User: I have a nanobody that binds a thiol-disulfide isomerase/thioredoxin from Actinomycetes, and I want to know which mutations help it. Which surface of the target does it cover? I number each chain sequentially, so these aren't standard antibody numbers, and I call the best design so far the template.
Target: MKLLFFSSAFCDPCIETRAVLKQVEQLVPAATIVELDVAAHNDEAERAGIRSTPTVVVLDSDDTEVFRAAGAPTVNQVLVALAKAV
Starting nanobody, the first template: EVQLVESGGGLVQAGGSLGLSCSASGLTFSLYSMGWYRQAPGKQREFVARISWSGNTKYADTVKGRFTISRDNAKNTVYLQMNSLKPEDTAVYYCSSSLISTNPYWGQGTLVTVSS

Predicted structure:
């Protein structure tokens, strides 16, 4: 399972999201969690339909999207999303 | 700028084998799903094979057992090994790449001609 975290500079909810994902990494070490700054990854963010930051997208091992949320998610929301990606 | 460059196409006799490769640049390759599609003259582009970021593979029924997709993340390259080729496999083969399964990047294509 893979989690993509789309972020930007000077984004207070991105700081909150980063802290949430740090906890998730400890709880679910099998998950691949990658932060993608939208300024550095503009074309990729556009193709993925990213409209705001933070946005979190969860993909299963077949690259099927099983969860997407704009705004800072909770630890529980991310854990539920990762469970869907099994 | 993302670029996908296919190579290895050519003329081959039926029953033969051919290996295609696709080099990717301008992306974090290990995060991407990679795929091969083909388009014969007068037909729509059709799915051939896909390999996910985690290495899971899928094949079109028409190529299962004959074609093998693989990837080398160290070389930013995806491969298609084509065995037991048939004239029906004649097409332009396109490499694809996507981070999320919509709006993939496409290569320019490489022609494979399988003669009787």
């Amino acid at each position: 399972m893979k989690l993509l975290f789309f972020s930007s500079a000077f984004c207070d909810p991105c700081i909150e999201t980063r802290a949430v994902l740090k906890q998730v990494e400890q709880l679910v070490p099998a998950a691949t969690i990658v932060e993608l700054d939208v300024a550095a990854h503009n074309d990729e963010a556009e193709r993925a339909g990213i409209r705001s930051t933070p946005t979190v997208v969860v993909l299963d091992s077949d690259d099927t999207e099983v969860f997407r949320a704009a705004g800072a998610p909770t630890v529980n929301q991310v854990l539920v999303a990762l469970a869907k990606a099994v | 700028e993302v670029q996908l460059v296919e190579s290895g196409g050519g003329l081959v006799q039926a029953g033969g084998s051919l290996g295609l490769s696709c080099s990717a640049s301008g992306l974090t390759f290990s995060l991407y799903s990679m795929g091969w599609y083909r388009q014969a003259p007068g037909k729509q582009r059709e799915f051939v094979a896909r390999i996910s970021w985690s290495g899971n593979t899928k094949y079109a029924d028409t190529v299962k057992g004959r074609f093998t997709i693989s990837r080398d993340n160290a070389k930013n390259t995806v491969y298609l090994q084509m065995n037991s080729l048939k004239p029906e496999d004649t097409a332009v083969y396109y490499c694809s790449s996507s981070l999320i399964s919509t709006n993939p990047y496409w290569g320019q294509g490489t022609l494979v001609t399988v003669s009787s």

Reply: It covers the edge of a strand layer, a neighbouring helix and a loop. On the target, the strands offer K2, L4, T32, V34, V57 and L59, the helix offers D43, E44, R47 and A48, and the acidic loop runs from D60 to D63. The nanobody's CDR1 reaches K2, V34, E44 and D63, its CDR2 covers the loop, and its CDR3 lies over L4 and the helix. A structure prediction model supplies both the structures and the binding outcomes here; no assay has measured any of them.

User: I'm worried Y32F might wreck binding. Should I be?

Reply: No, the mutant is predicted to bind about as well as the template, which stays as it is. Y32, in CDR1, hydrogen-bonds to the target's E44 and lies against it. F32 keeps the contact but has no hydroxyl, so the hydrogen bond goes. That bond probably adds little here.

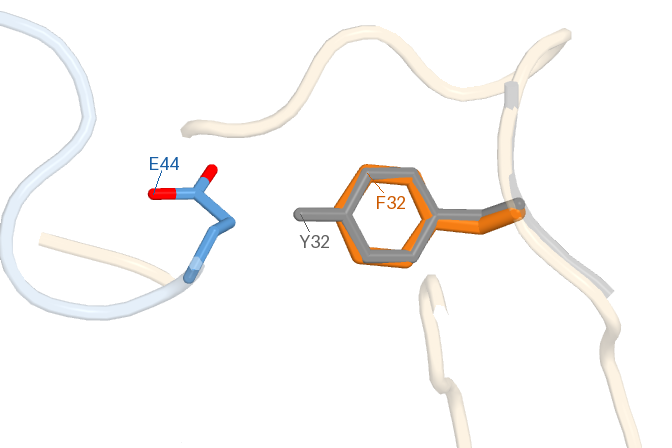
Y32F beside the target's E44, with the old side chain in gray, the new one in orange and the target in blue. Each close-up shows one of several predicted models, with close polar atoms joined by dashes; a bond that most other predictions lack is treated as absent in the text.

User: Does L27G/I100K favour binding or disfavour it?

Reply: It disfavours it, by prediction, and the template is kept. In CDR3, I100 sits against the target's L4, A48 and V57. K100 touches A48 and L59 instead and forms a salt bridge with E65, but it also comes close to the like-charged R68. L27, in CDR1, had no steady contact to lose. A charged side chain probably suits this largely greasy patch poorly, though the two mutations were not separated.

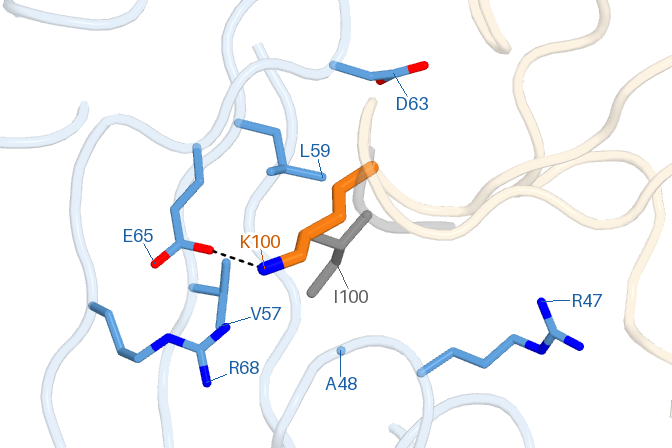
I100K near the target's R47, A48, V57, L59, D63, E65 and R68.

User: Verdict on S33N?

Reply: Detrimental, according to the model, so the template is unchanged. S33, in CDR1, hydrogen-bonds to the target's D63 and touches it, and N33 does both as well. The losses are next door in CDR2: S52 gives up its hydrogen bond to the backbone of S61 and its contact with D62, while W53 loses a backbone hydrogen bond to D63. Those losses may explain the drop; the contacts of N33 itself do not.

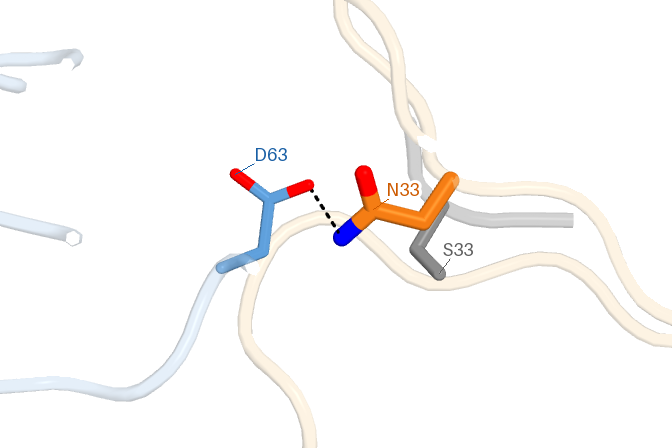
S33N at the target's D63.

User: Is complex formation with the target favoured or disfavoured by L99I/Y105E?

Reply: Disfavoured, the model predicts, and the template stays. Both residues are in CDR3. L99 rests on the target's L4, while Y105 hydrogen-bonds to D43 and covers D43 and R47. The model does not place either new side chain reliably, so their contacts can't be compared. E105 would bring a negative charge towards D43, which may be part of the problem, but L99I could share the blame.

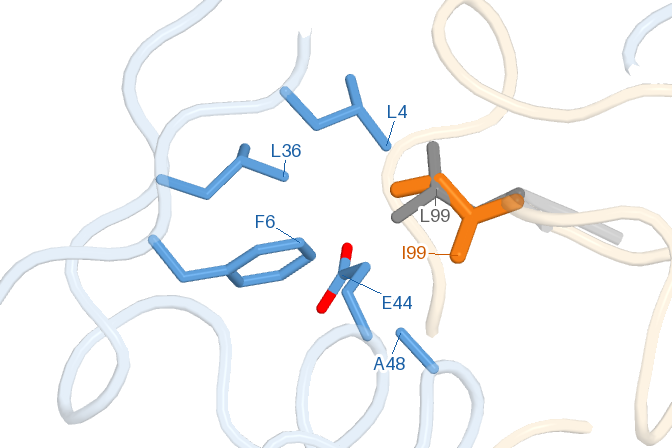
L99I near the target's L4, F6, L36, E44 and A48.

User: Does the L27F/S54R mutant lose affinity for the target?

Reply: No, its predicted affinity is preserved, with no gain to carry forward. S54, in CDR2, hydrogen-bonds to the backbone of the target's S61. R54 gives that up for marginal contact with A30, T32 and S61. At position 27, neither leucine nor phenylalanine holds a steady contact. The S54 bond seems dispensable, at least in this pairing.

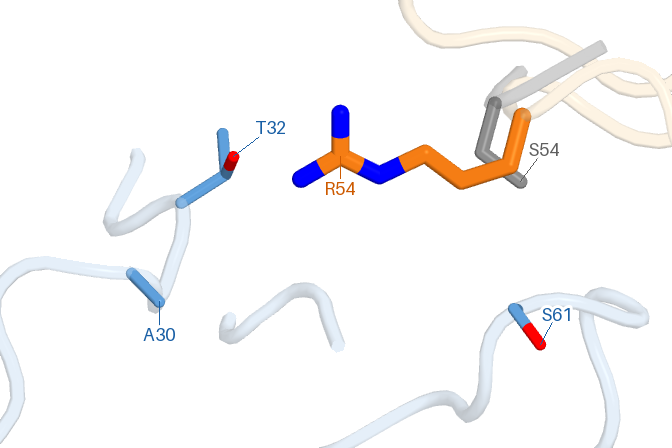
S54R near the target's A30, T32 and S61.

User: True or false: the Y32R/T102I mutant would outperform the template in binding the target.

Reply: False, the two are predicted to tie, and the template remains. R32 replaces tyrosine's hydrogen bond to the target's E44 with a salt bridge, a sensible match of opposite charges. In CDR3, T102 and I102 alike make only slight contact with R47. Elsewhere, S33 and W53 lose side-chain hydrogen bonds to D63, while W53 and S54 gain contact with S61. These changes may simply cancel out.

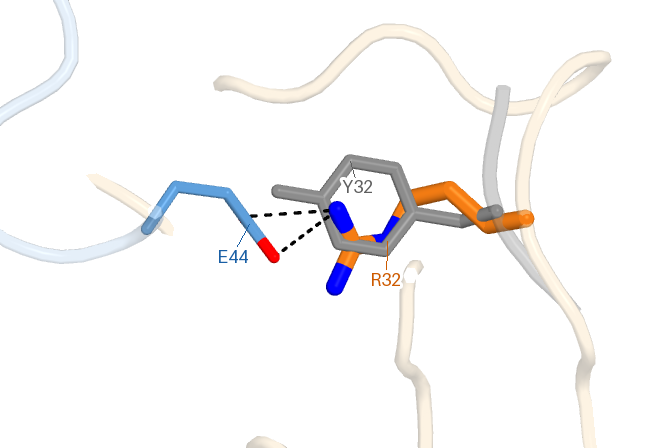
Y32R facing the target's E44.

User: I'm worried R50G/L99M might wreck binding. Should I be?

Reply: Yes, binding is predicted to become far worse, so the template is kept. R50, in CDR2, hydrogen-bonds to the backbone of the target's D62, and glycine has no side chain to replace that bond. L99 lies on L4 from CDR3. The model is unsure where either new residue sits. Losing the arginine's bond is a likely contributor, but the pair doesn't show how much M99 adds to the damage.

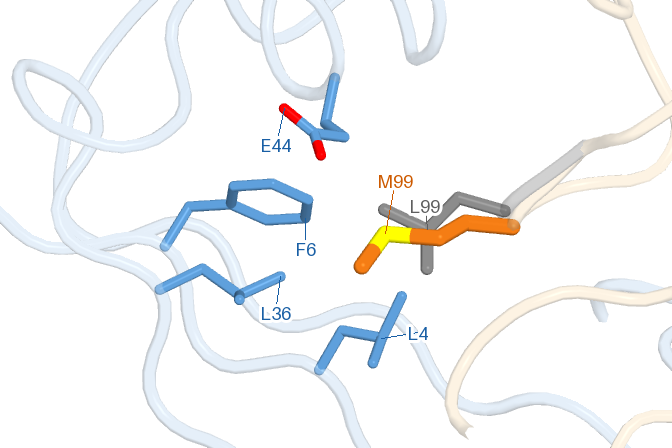
L99M near the target's L4, F6, L36 and E44.

User: Does L27K/S52K favour binding or disfavour it?

Reply: It is predicted to disfavour it, and the template doesn't change. S52, in CDR2, hydrogen-bonds to the backbone of the target's S61 and touches D62. K52 still touches D62 and adds a salt bridge to it, but the bond to S61 is gone. Nearby, S33 and W53 lose contact with D63, and W53 also loses its backbone hydrogen bond there. K27 only grazes H41, and E1 gains contact with D43. The new salt bridge apparently doesn't repay the losses.

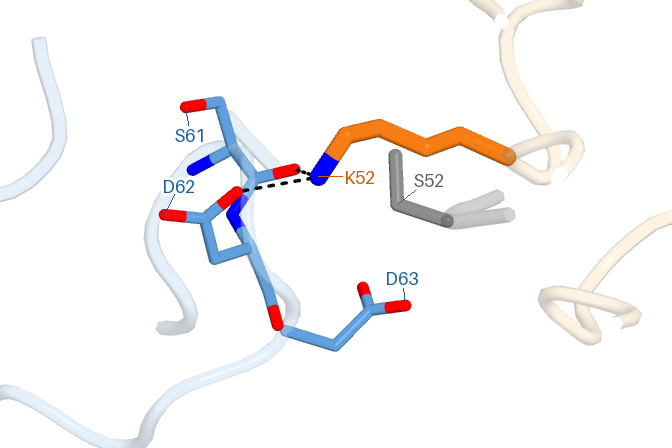
S52K near the target's S61, D62 and D63.

User: Verdict on W53F/N103D?

Reply: Beneficial, by prediction, so both mutations enter the template. In CDR2, W53 touches the target's M1, K2, T32 and D63, with side-chain hydrogen bonds to D63 and the backbone of D60. F53 loses those two bonds but keeps a backbone one to D63, and it covers M1, K2, S61 and D63. In CDR3, N103 and D103 both touch R47 and hold it through a backbone hydrogen bond. The asparagine's side-chain bond to R47's backbone gives way to a salt bridge with R47. That pairing of opposite charges may help, but the two mutations' shares are unknown.

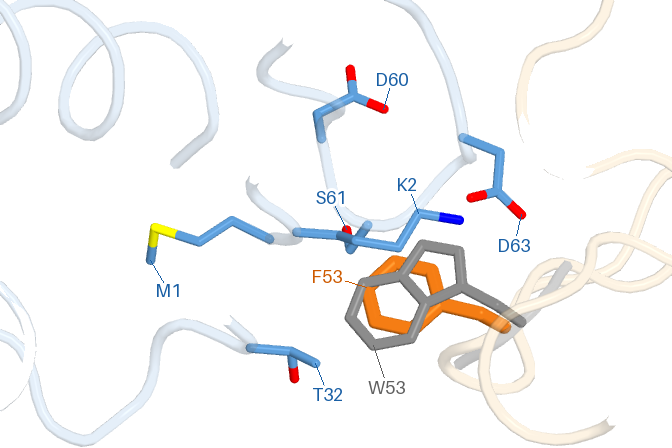
W53F over the target's M1, K2, T32, D60, S61 and D63.

User: Is complex formation with the target favoured or disfavoured by F53H/L99V?

Reply: Strongly disfavoured, the model predicts, and the template with F53 and D103 stands. H53 keeps its contacts with the target's K2 and D63 and the backbone hydrogen bond to D63, and it adds a side-chain bond there. It loses M1 and S61. V99 still touches L4, with a smaller side chain. The more polar ring may suit M1 less well, but the blame can't be divided between the two mutations.

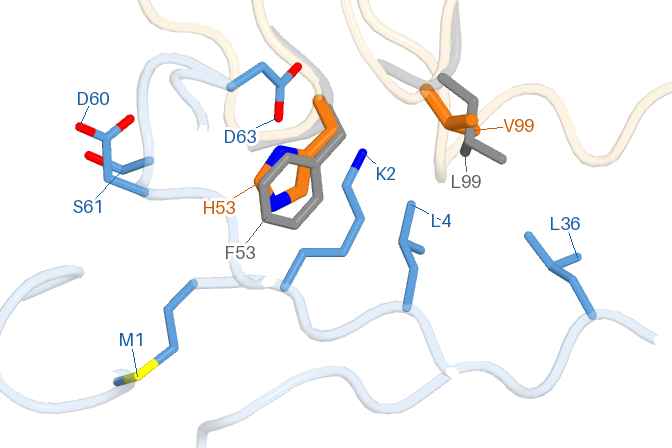
F53H and L99V near the target's M1, K2, L4, L36, D60, S61 and D63.

User: Does the S101E/D103N mutant lose affinity for the target?

Reply: No, affinity is predicted to hold level, and the template is retained. In CDR3, S101 only brushes the target's D63, whereas E101 lies against it and hydrogen-bonds to T64. N103 gives up the salt bridge with R47 but regains a side-chain hydrogen bond to R47's backbone. The new bonds may offset the lost salt bridge.

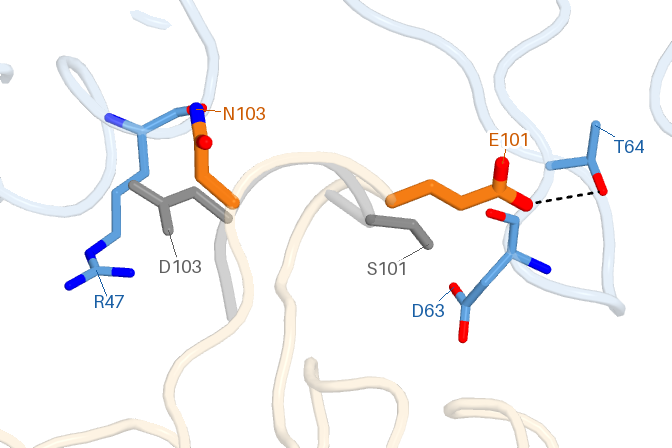
S101E and D103N near the target's R47, D63 and T64.

User: True or false: the S52D mutant would outperform the template in binding the target.

Reply: False, it is predicted to do far worse, so S52 stays. This serine hydrogen-bonds to the backbone of the target's S61 and touches D62 and D63. D52 keeps only a slight contact with S61, and F53 loses M1 and S61. New contacts from L31 to L36 and new hydrogen bonds from Y32 to D43 and S33 to D63 don't make up for it. Here the mutation stands alone, and repulsion between its negative charge and the acidic loop is the likely cause.

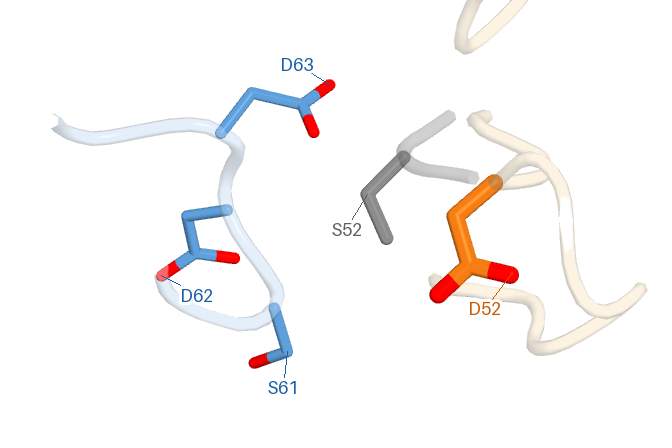
S52D near the target's S61, D62 and D63.

User: I'm worried L31D might wreck binding. Should I be?

Reply: Yes, binding is predicted to worsen, and the template keeps L31. This CDR1 residue forms a backbone hydrogen bond to the target's K2 and rests on V34. D31 still does both, but a charged side chain is probably a poor partner for a valine. Around it, F53 loses S61 and L99 trades L4 for E44, while S33 gains a hydrogen bond to D63.

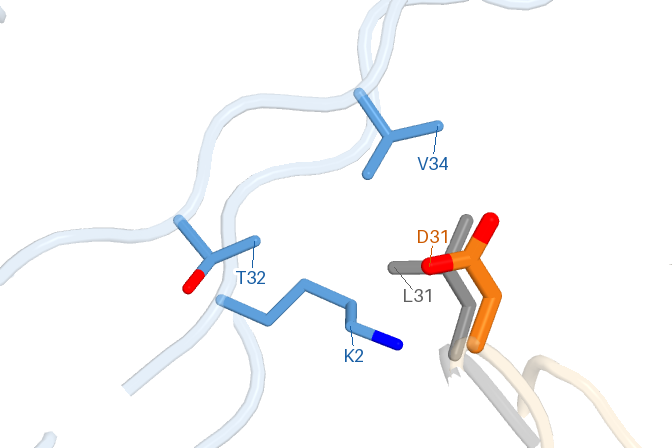
L31D near the target's K2, T32 and V34.

User: Does S52G/F53W favour binding or disfavour it?

Reply: It is predicted to disfavour it strongly, and the template is kept. G52 has no side chain to bond with the target's S61 and makes no steady contact. W53 touches only K2 and T32, without the backbone hydrogen bond to D63 that F53 makes. The disruption spreads through CDR2: S54 loses its bond to S61, and N56 loses its bonds to the side chains of S61 and D62. Losing the serine's anchor may start this, but the pair can't prove it.

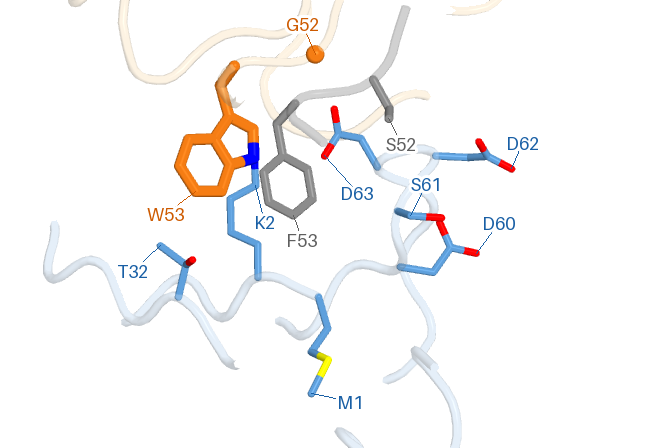
S52G and F53W near the target's M1, K2, T32, D60, S61, D62 and D63.

User: Verdict on T102S/Y105L?

Reply: Detrimental, by prediction, with no change to the template. In CDR3, Y105 hydrogen-bonds to the target's D43 and covers D43 and R47. L105 touches only R47, and its side chain cannot hydrogen-bond, which probably hurts. S102 also lacks the bond that T102 makes to R47's backbone, and D103 loses both its salt bridge and its backbone bond to R47. The two mutations' effects remain tangled.

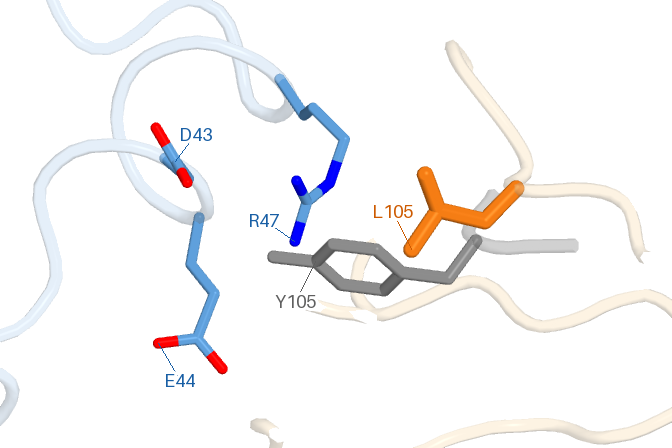
Y105L near the target's D43, E44 and R47.

User: Is complex formation with the target favoured or disfavoured by S33L?

Reply: Favoured, the model predicts, and L33 joins the template. In the current template S33 touches the target's D63 without hydrogen-bonding to it, and L33 touches the same residue. The listed contacts are identical, so they don't explain the gain.

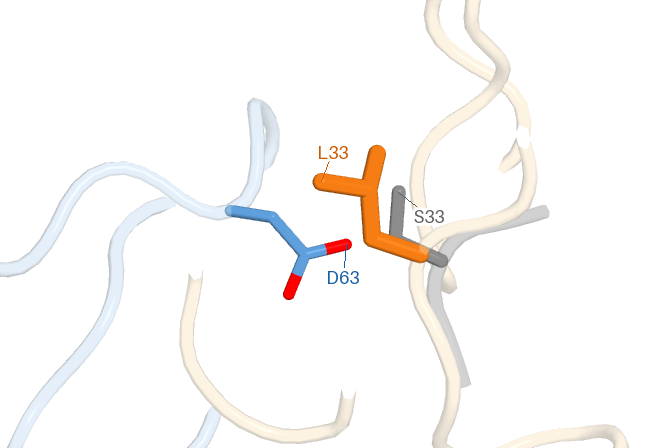
S33L at the target's D63.

User: Does the I100V/S101P mutant lose affinity for the target?

Reply: No, it is predicted to gain affinity, and both mutations are carried forward. I100 touches the target's L4, F6, A48 and V57, while the smaller V100 keeps only A48. P101 rests on L59, where S101 merely brushed D63. A nonpolar proline against a leucine is a reasonable source of the gain, though the pair leaves that unproven.

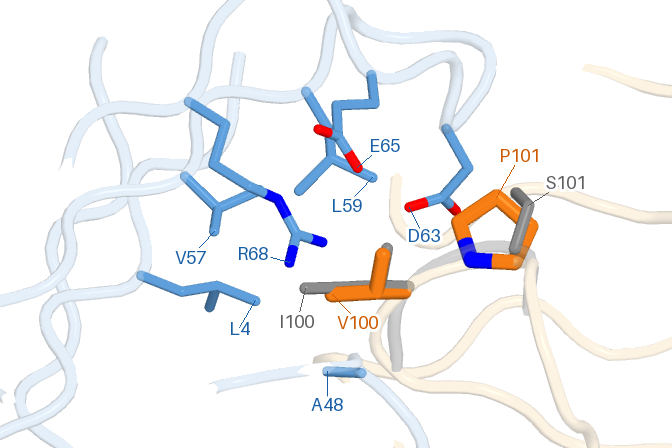
I100V and S101P near the target's L4, A48, V57, L59, D63, E65 and R68.

User: True or false: the S54A mutant would outperform the template in binding the target.

Reply: False, a tie is predicted, and the template keeps S54. Alanine still touches the target's S61 but can't make the serine's hydrogen bond to its backbone. That bond seems to matter little, in line with the tie for S54R/L27F.

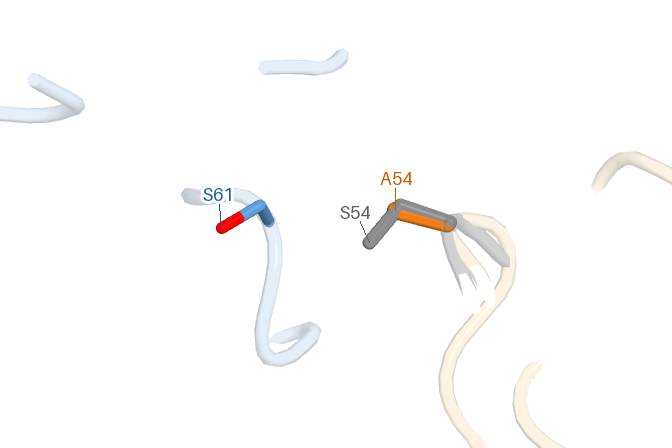
S54A at the target's S61.

User: I'm worried L31D/Y105K might wreck binding. Should I be?

Reply: Yes, binding is predicted to worsen, so the template is unchanged. D31 keeps the backbone hydrogen bond to the target's K2 but loses V34. K105 swaps tyrosine's hydrogen bond to D43 for a salt bridge, and still touches R47 despite their like charges, which may cost something. P101 also loses L59, while L99 gains L36. L31D was unfavourable alone in an earlier template, so Y105K need not be to blame.

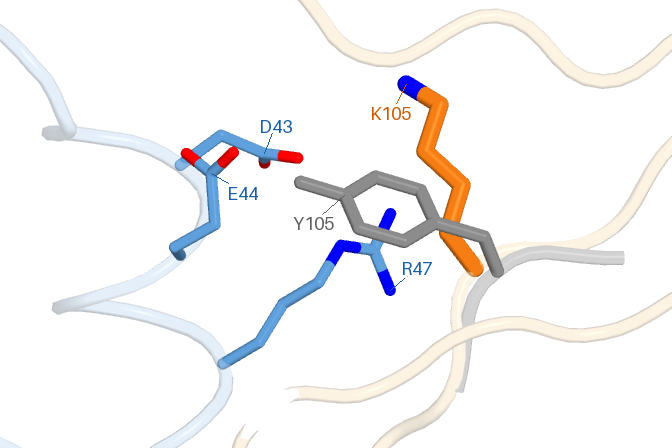
Y105K near the target's D43, E44 and R47.

User: Which design is best overall, then?

Reply: The current template, which carries S33L, W53F, I100V, S101P and N103D. It is predicted to bind far better than the starting nanobody, and the model is confident of its interface.
Best design: EVQLVESGGGLVQAGGSLGLSCSASGLTFSLYLMGWYRQAPGKQREFVARISFSGNTKYADTVKGRFTISRDNAKNTVYLQMNSLKPEDTAVYYCSSSLVPTDPYWGQGTLVTVSS

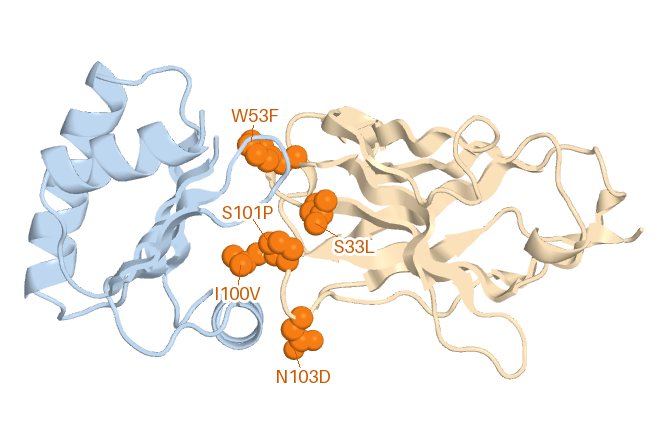
The whole complex, with the target in pale blue, the nanobody in pale orange and the side chains that differ from the start as orange spheres.

User: So what does this target want from a binder?

Reply: The predictions favor a small polar anchor and an aromatic over the acidic loop, nonpolar side chains against the strands, and a tyrosine at the helix.

At the loop, S52 is the clearest requirement. Aspartate alone is strongly unfavourable, and lysine and glycine also fall, though each came with another mutation. Phenylalanine suits position 53; histidine and tryptophan do worse there, again in pairs. R50 looks worth keeping for its bond to D62's backbone, on the evidence of one paired loss. Leucine is favoured at position 33 and asparagine is not, for reasons the contacts leave open.

Against the strands, keep L31 and avoid aspartate there. L99 is best left alone, since isoleucine, methionine and valine all appear in losing pairs. Valine at 100 and proline at 101 work together, whereas lysine at 100 sits in a losing pair.

At the helix, Y105 can both hydrogen-bond to D43 and cover R47. Glutamate, leucine and lysine all do worse there, but never as lone mutations. Position 103 suits aspartate beside R47, and asparagine may serve as well.

Positions 32 and 54 are tolerant, so they are better places to vary the sequence than to seek affinity. Above all, avoid aspartate at position 52, beside D62 and D63, and don't trade the bond to S61 for a new charge: the K52 salt bridge did not bring a predicted gain.